Side-chain substitutions in a minibinder against a sigma-70 region 4 domain-containing protein

The surface covered by the binder was a mostly helical face of an RNA polymerase sigma-70 region 4 domain-containing protein, together with neighboring loops. It mixed aromatic side chains with charged and polar ones, and two helices of the 68-residue minibinder lay against it. Target and binder were modelled together, so all structures and binding outcomes here are computed predictions, not measurements.

Target sequence: MDGKRKINEIKWLLNKRLYTRSRAETGNPELIIDNIDIERAIKDADLTTEERETLRVHYDIVGGDSVKGGPLASQFETSRIVGLSQQTVSYRLKSAHRKIADVYFREEVGV

Starting binder sequence: SELERELEEELAEVRAGMAKIERDTAELSKSDNENFQEDVRMNTMVYGFLVELDAALERRIAELRAAQ

The two are predicted to dock like this:
Amino acid sequence: MDGKRKINEIKWLLNKRLYTRSRAETGNPELIIDNIDIERAIKDADLTTEERETLRVHYDIVGGDSVKGGPLASQFETSRIVGLSQQTVSYRLKSAHRKIADVYFREEVGV
Amino acid sequence: SELERELEEELAEVRAGMAKIERDTAELSKSDNENFQEDVRMNTMVYGFLVELDAALERRIAELRAAQ
Repeated sequence: MDGKRKINEIKWLLNKRLYTRSRAETGNPELIIDNIDIERAIKDADLTTEERETLRVHYDIVGGDSVKGGPLASQFETSRIVGLSQQTVSYRLKSAHRKIADVYFREEVGV
Repeated sequence: SELERELEEELAEVRAGMAKIERDTAELSKSDNENFQEDVRMNTMVYGFLVELDAALERRIAELRAAQ
């Protein structure tokens, strides 16, 4: 799996993270394991404070009318919330995605 | 039942998420920005996942109601 596909997999996991805890995906242990693995990768990645906040705003905060489980703040919405340009947000997300992917896929290569 | 109520709340959250994706995707689609277009593609995939989750929640709720 090349680096671009690894990044897209991380984005996929992050975009659906809040929903994978739903009981409607019950009985699919792969989704539960994927969620545990992505949470561990986020924790273990060497993210700066700024990267963690930008990631949290982009993936964990639901803008607009939803209280929970909604889709994520766009890069535009994220830039308004954190008070940075869209280009700075894009750069920080790219860096964070790479660091998370390095941790997440390390175990695929191990042993 | 309490489980039925919980599943109905989850279904409402899924539907709110789908509505937000529709709004965000429409807004992002107005721009040529490559990062926005990547967000549009990802949002489309997440929307498809939520459609399947909506169907699964409806089935589970129907099963609980039938068992009562």

At the start, the binder's second helix laid a row of hydrophobic side chains along target W12, N15, K16 and Y19, while its first helix reached the target loops around S22 and P71. Each trial made one substitution in the working design, meaning the best design up to that point, and was compared with it.

Trial 1 tested M42W in the second helix, where the methionine had packed against target K11, W12 and N15. The substitution was predicted to weaken binding greatly. No reliable bound arrangement emerged, possibly because a rigid indole ring could not follow a surface that the flexible methionine had fitted. The starting sequence remained the working design.

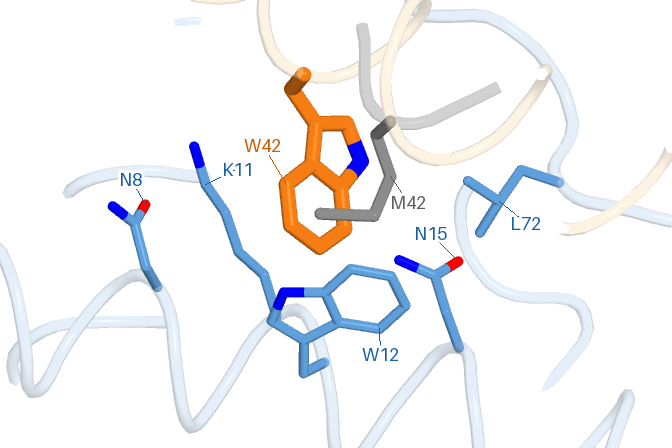
M42W with target K11, W12 and N15; in the close-ups, the old side chain is gray, the new one orange and the target's residues blue. Only one of the repeated predictions is pictured each time, with dashes for its possible hydrogen bonds; a bond that most other predictions lack is treated as absent in the text.

Trial 2 made N35D, replacing a second-helix asparagine that had no consistent contact with the target. The modelled interface improved, and the variant became the working design. The aspartate formed a hydrogen bond with target S90 and a salt bridge with K94, while binder F36 and D39 gained contacts with target Q75. Adding a negative charge near a lysine, with almost no change in size, probably secured this end of the helix.

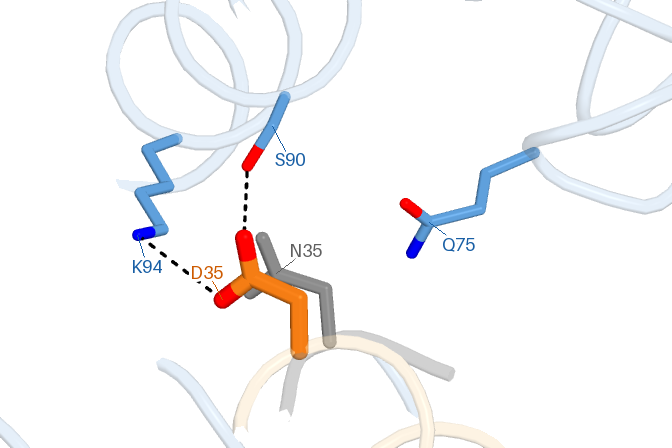
N35D with target Q75, S90 and K94.

Trial 3 applied M42W to the design carrying D35, in which the methionine still lay against target K11, W12 and N15. Predicted binding again diminished sharply, and the substitution was discarded. The complex could not be modelled with confidence, suggesting that the new salt bridge did not compensate for a poor fit at position 42.

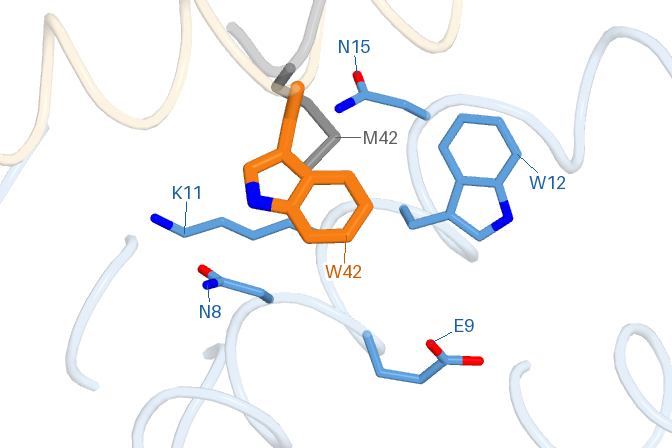
M42W with nearby target residues, including K11, W12 and N15.

In trial 4, D39T replaced a second-helix aspartate that had hydrogen-bonded to target Q75. The modelled interface deteriorated, so D39 stayed. Threonine made no lasting target contact. Although binder F49 gained packing on target L31, D35 lost its bond to S90 and F36 lost its packing on Q75 and Q86. The aspartate's reach and hydrogen bond may therefore have helped to position its neighbors.

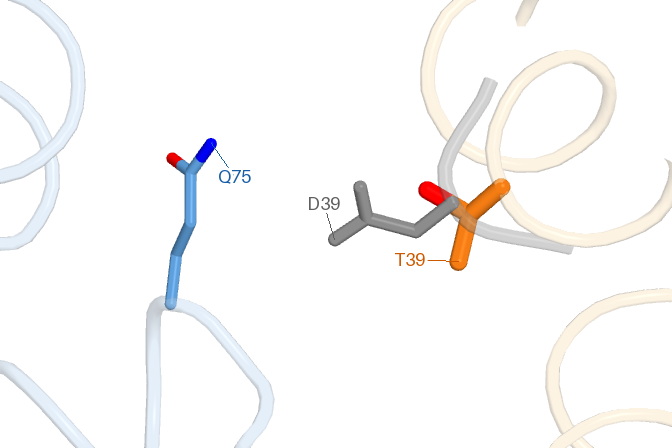
D39T with target Q75.

Trial 5 introduced F36S in the same helix, where the phenylalanine had rested on target Q75, F76 and Q86. This was predicted to weaken binding and was not kept. Serine had no stable contact, and the binder shifted. Binder K20 and M42 found new packing, but K20 lost its salt bridge to target E77, and D35 and D39 lost their hydrogen bonds. The broad ring had probably supported the polar contacts around it.

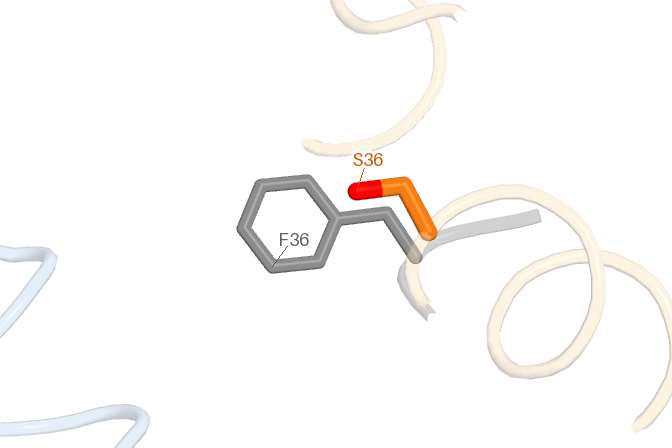
F36S, with the old binder laid onto the new pose and no target residue close enough to be drawn.

Trial 6 examined V46S, at a second-helix valine packed against target W12 and N15. Predicted binding diminished, and the valine was retained. The serine hydrogen-bonded to target N15 and Y19 and packed on Y19, but the binder moved, giving up the salt bridge from D35 to target K94 and the bond from D39 to target Q75. The new contacts, here and elsewhere, apparently did not repay the loss of a compact nonpolar side chain beside the target tryptophan.

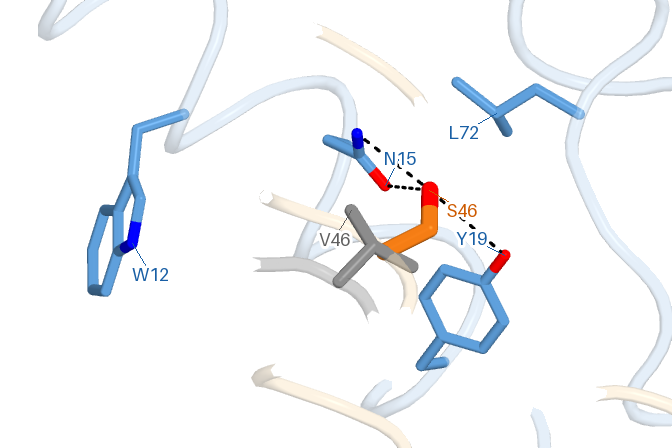
V46S with target W12, N15, Y19 and L72.

Trial 7 moved one turn along the helix to F49V, where the phenylalanine had contacted target W12, K16 and Y19. The modelled interface deteriorated severely, leaving the working design unchanged. The variant had no dependable placement on the target. Valine, although hydrophobic, was probably too short to span the target's aromatic rings and lysine side chain.

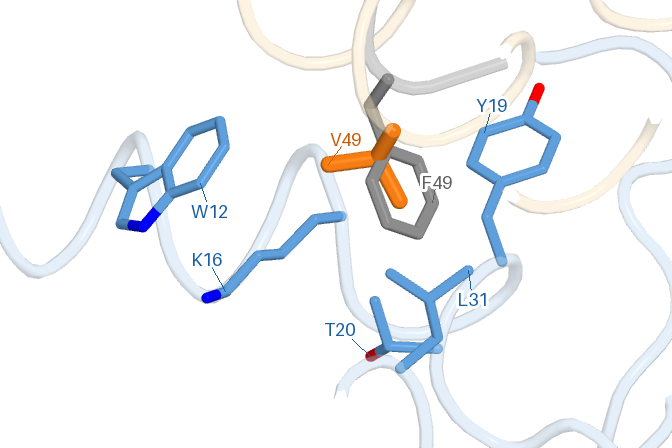
F49V with nearby target residues, including W12, K16 and Y19.

In trial 8, L53W replaced a second-helix leucine that lay on target Y19 and S22. A large weakening of binding was predicted, and the leucine stayed. With no credible complex, new contacts could not be assigned. One explanation was that the site suited leucine's size and shape and could not accept a broad, flat ring.

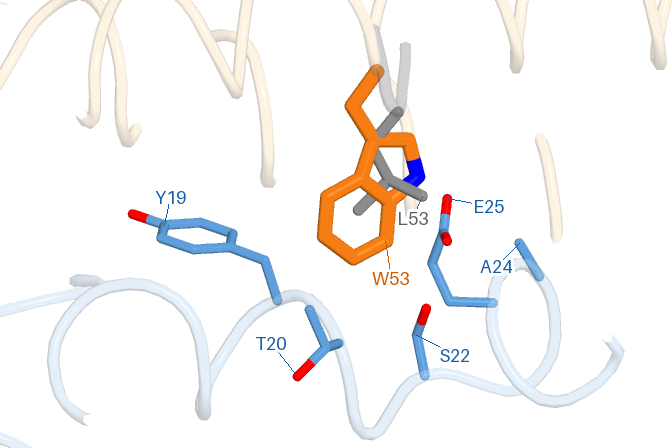
L53W with nearby target residues, including Y19, S22 and E25.

Trial 9 made L28V in the first helix, at a leucine that only grazed target F76. The substitution was predicted to diminish binding and was dropped. Valine had no regular target contact. Binder F49 gained packing on target L31, but D35 lost its bond to S90, and F36 and D39 lost their contacts with Q75. Leucine may have braced this region indirectly, and valine's lower helix propensity could also have contributed.

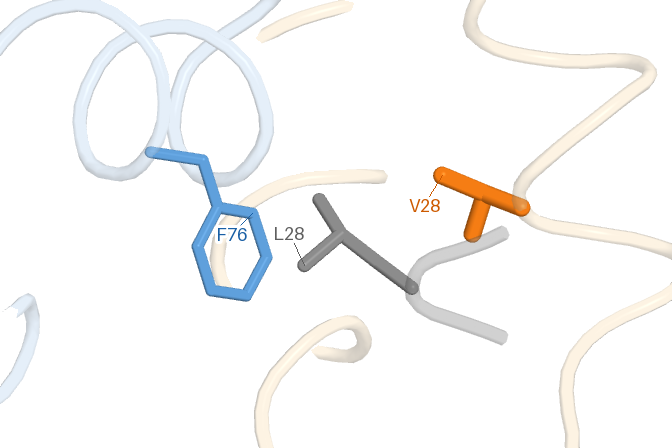
L28V with target F76.

Trial 10 returned to the leucine packed on target Y19 and S22, this time with L53Y. Predicted binding weakened markedly, so the working design stood. As with tryptophan, the binder could not be placed reliably. Both results were consistent with a site better matched to a branched aliphatic side chain than to a larger aromatic one.

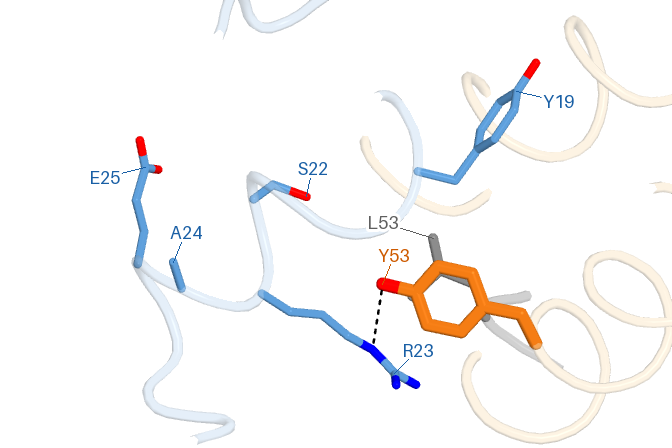
L53Y with nearby target residues, including Y19, S22 and E25.

Trial 11 tested G17L in the first helix, where the glycine had made only glancing contact with target Y19, G69 and G70. The modelled interface deteriorated greatly, and glycine was kept. No convincing bound arrangement remained. The absence of a side chain had probably let the helix approach the target loop closely, leaving no room for leucine.

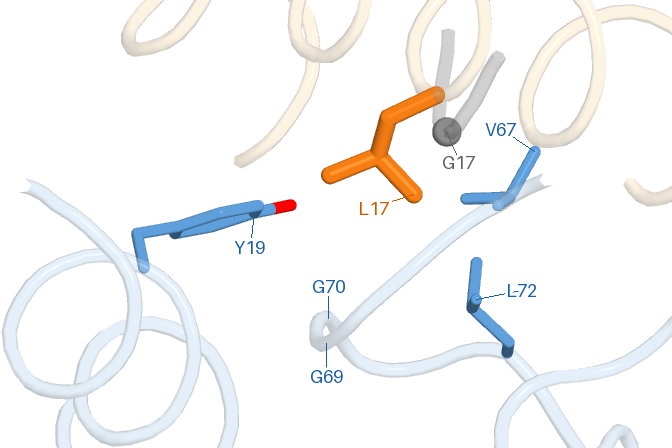
G17L with nearby target residues, including Y19, G69 and G70.

In trial 12, E13Q removed the charge from a first-helix glutamate that had packed on target K68. Predicted binding was essentially unchanged, and the substitution was not adopted. Glutamine brushed target Y19, G69 and G70, while binder K20 gained packing on target P71 and F36 lost it on Q75. The negative charge appeared to contribute little in this pose.

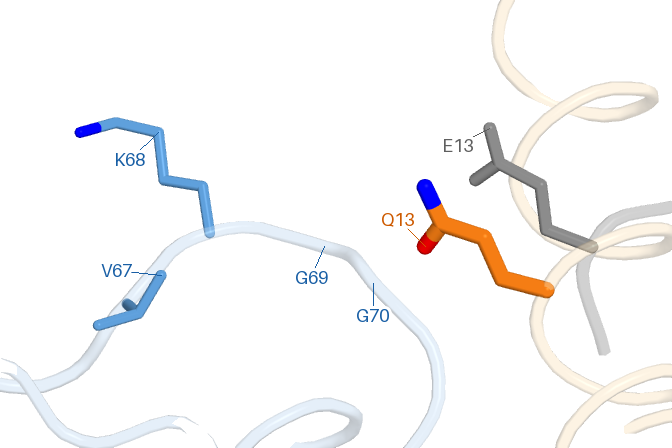
E13Q with target V67, K68, G69 and G70.

Trial 13 introduced E10W in the first helix, where the glutamate had hydrogen-bonded to target S22 and the backbone of R23. The substitution was predicted to boost binding and joined N35D in the working design. Tryptophan hydrogen-bonded to the backbone of target Y19 and packed on T20, R21 and L31. The binder also shifted, so that its E13 formed a salt bridge with target R21, its F49 packed on I33, and its R60 bonded to the backbone of T26. The indole probably helped by combining a broad packing surface with a hydrogen-bond donor, although its direct effect could not be separated from the shift.

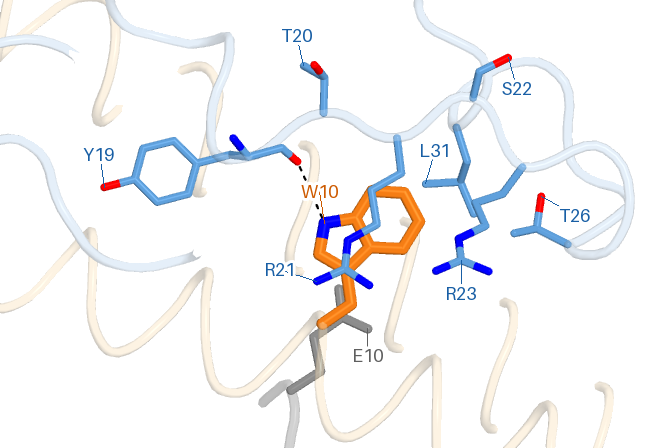
E10W with nearby target residues, including Y19, T20, R21 and L31.

Trial 14 made L53G in the new working design, where the leucine packed on target Y19. Binding was predicted to weaken drastically, and L53 was again retained. The model gave no trustworthy complex. Glycine removed the packing surface and may have loosened the helix. Together with the aromatic variants, this suggested a narrow size preference at position 53.

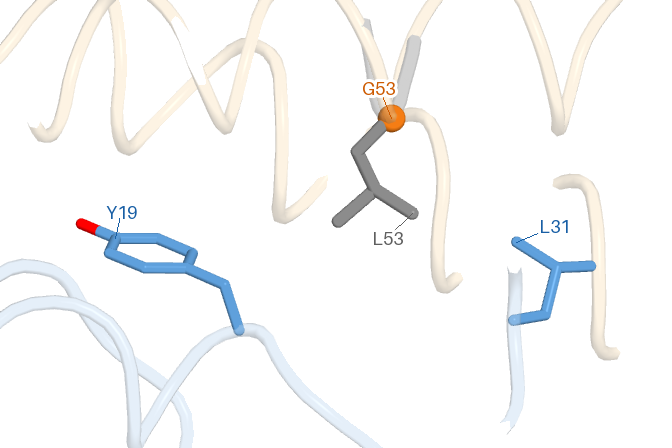
L53G with target Y19 and L31, the variant laid onto the earlier design's pose.

Trial 15 examined L50M, at another second-helix leucine resting on target Y19. The modelled interface deteriorated, and the substitution was set aside. Methionine packed on the same tyrosine, so the contacts did not explain the difference. Its greater flexibility may have made it more costly to hold in place.

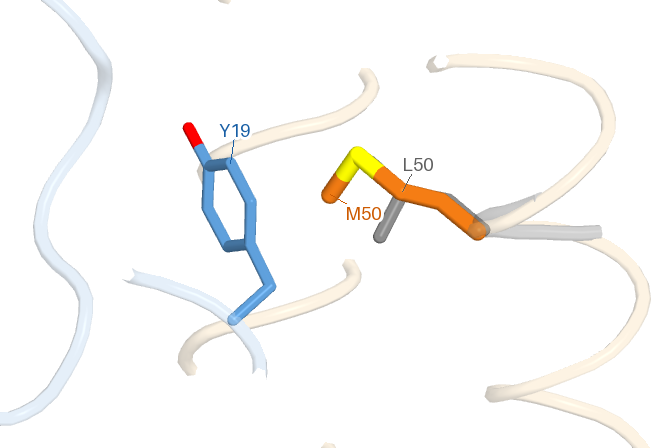
L50M with target Y19.

In trial 16, D39H replaced the aspartate hydrogen-bonded to target Q75. This was predicted to diminish binding severely, so the aspartate remained. The binder had no well-defined position on the target. Histidine, like threonine, lacked the carboxylate, and its ring may also have crowded the site.

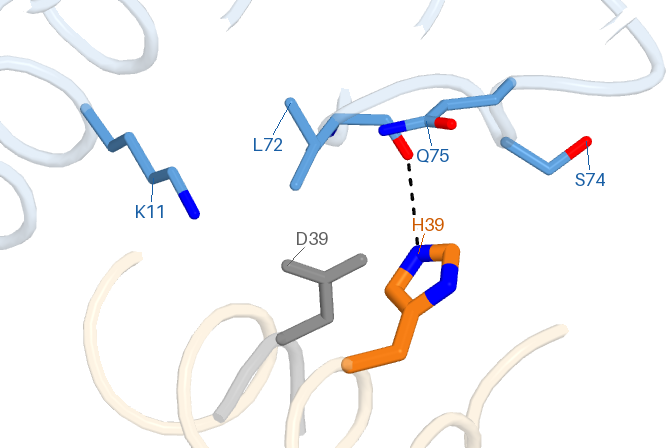
D39H with target K11, L72, S74 and Q75.

Trial 17 tested V46Q at the valine lying against target W12 and N15. Predicted binding weakened greatly, and the working design was unchanged. No reliable complex was obtained. Both serine and glutamine had put a polar group where valine offered a nonpolar surface, and glutamine's extra length may have made the mismatch worse.

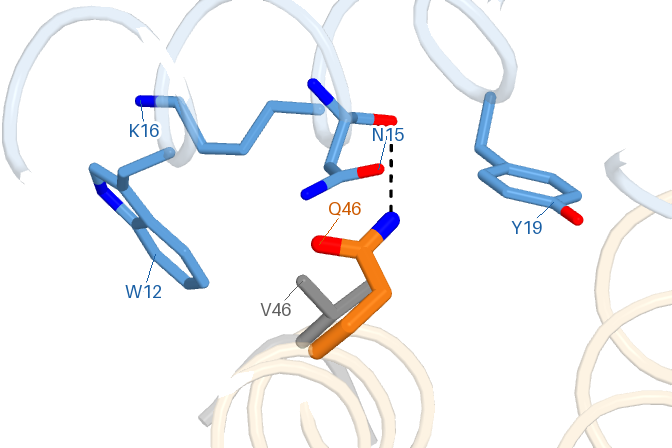
V46Q with target W12, N15, K16 and Y19.

Trial 18 made N43Y in the second helix, where the asparagine had only skimmed target N15. The substitution was predicted to strengthen binding and was carried into the working design. Tyrosine lay lightly against target N15, H58, A73 and S74, while binder R60 lost its bond to the backbone of target T26. The ring may have partly filled a gap, but such faint contacts did not clearly account for the gain.

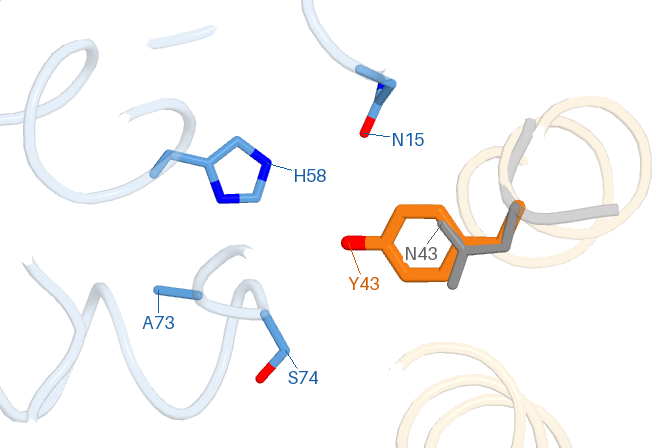
N43Y with target N15, H58, A73 and S74.

The best design overall combined E10W, N35D and N43Y. It was predicted to bind far more strongly than the starting design, and its interface was modelled with confidence.

Final binder sequence: SELERELEEWLAEVRAGMAKIERDTAELSKSDNEDFQEDVRMYTMVYGFLVELDAALERRIAELRAAQ

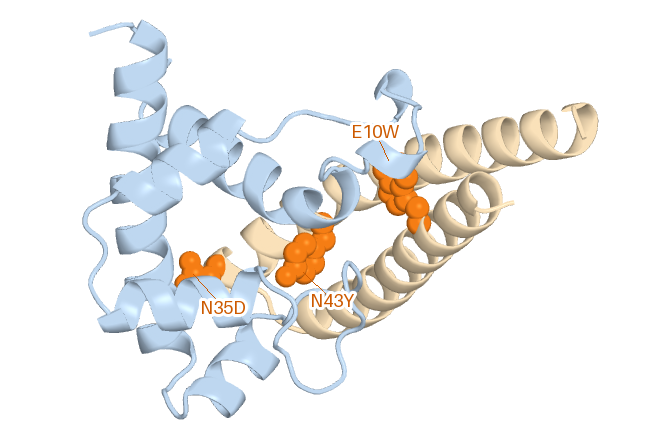
The whole final complex, with the target in pale blue, the binder in pale orange and the side chains that differ from the start as orange spheres.

The predictions favored a closely fitted hydrophobic row on the binder's second helix. This meant a flexible methionine at 42 against target K11 and W12, a compact valine at 46 against W12 and N15, a phenylalanine at 49 across W12, K16 and I33, and leucines at 50 and 53 on Y19. Earlier in that helix, they favored an aspartate at 35 for target S90 and K94, an aromatic ring at 36 for Q75, F76 and Q86, and an aspartate at 39 for Q75. Tyrosine was preferred to asparagine at 43, for uncertain reasons.

On the first helix, the predictions favored tryptophan at 10 near target Y19 and L31, glycine at 17 beside the target's G69 loop, and leucine at 28 against target F76. Binder position 13 tolerated glutamine, but only the pose preceding its salt bridge with target R21 was tested. The final model also held salt bridges from binder K20 to target E77 and from binder E38 to target K11, and placed binder D24 near the like charge of target E77. None of these three binder positions was varied.

The changes to avoid, according to the predictions, were added bulk at binder positions 17, 42 and 53, smaller side chains at 28, 36, 49 and 53, polar residues at 46, methionine at 50, and loss of the aspartate at 39. The modelled target favored new charge or ring surface at positions that had been polar or little used, with the existing hydrophobic row left intact.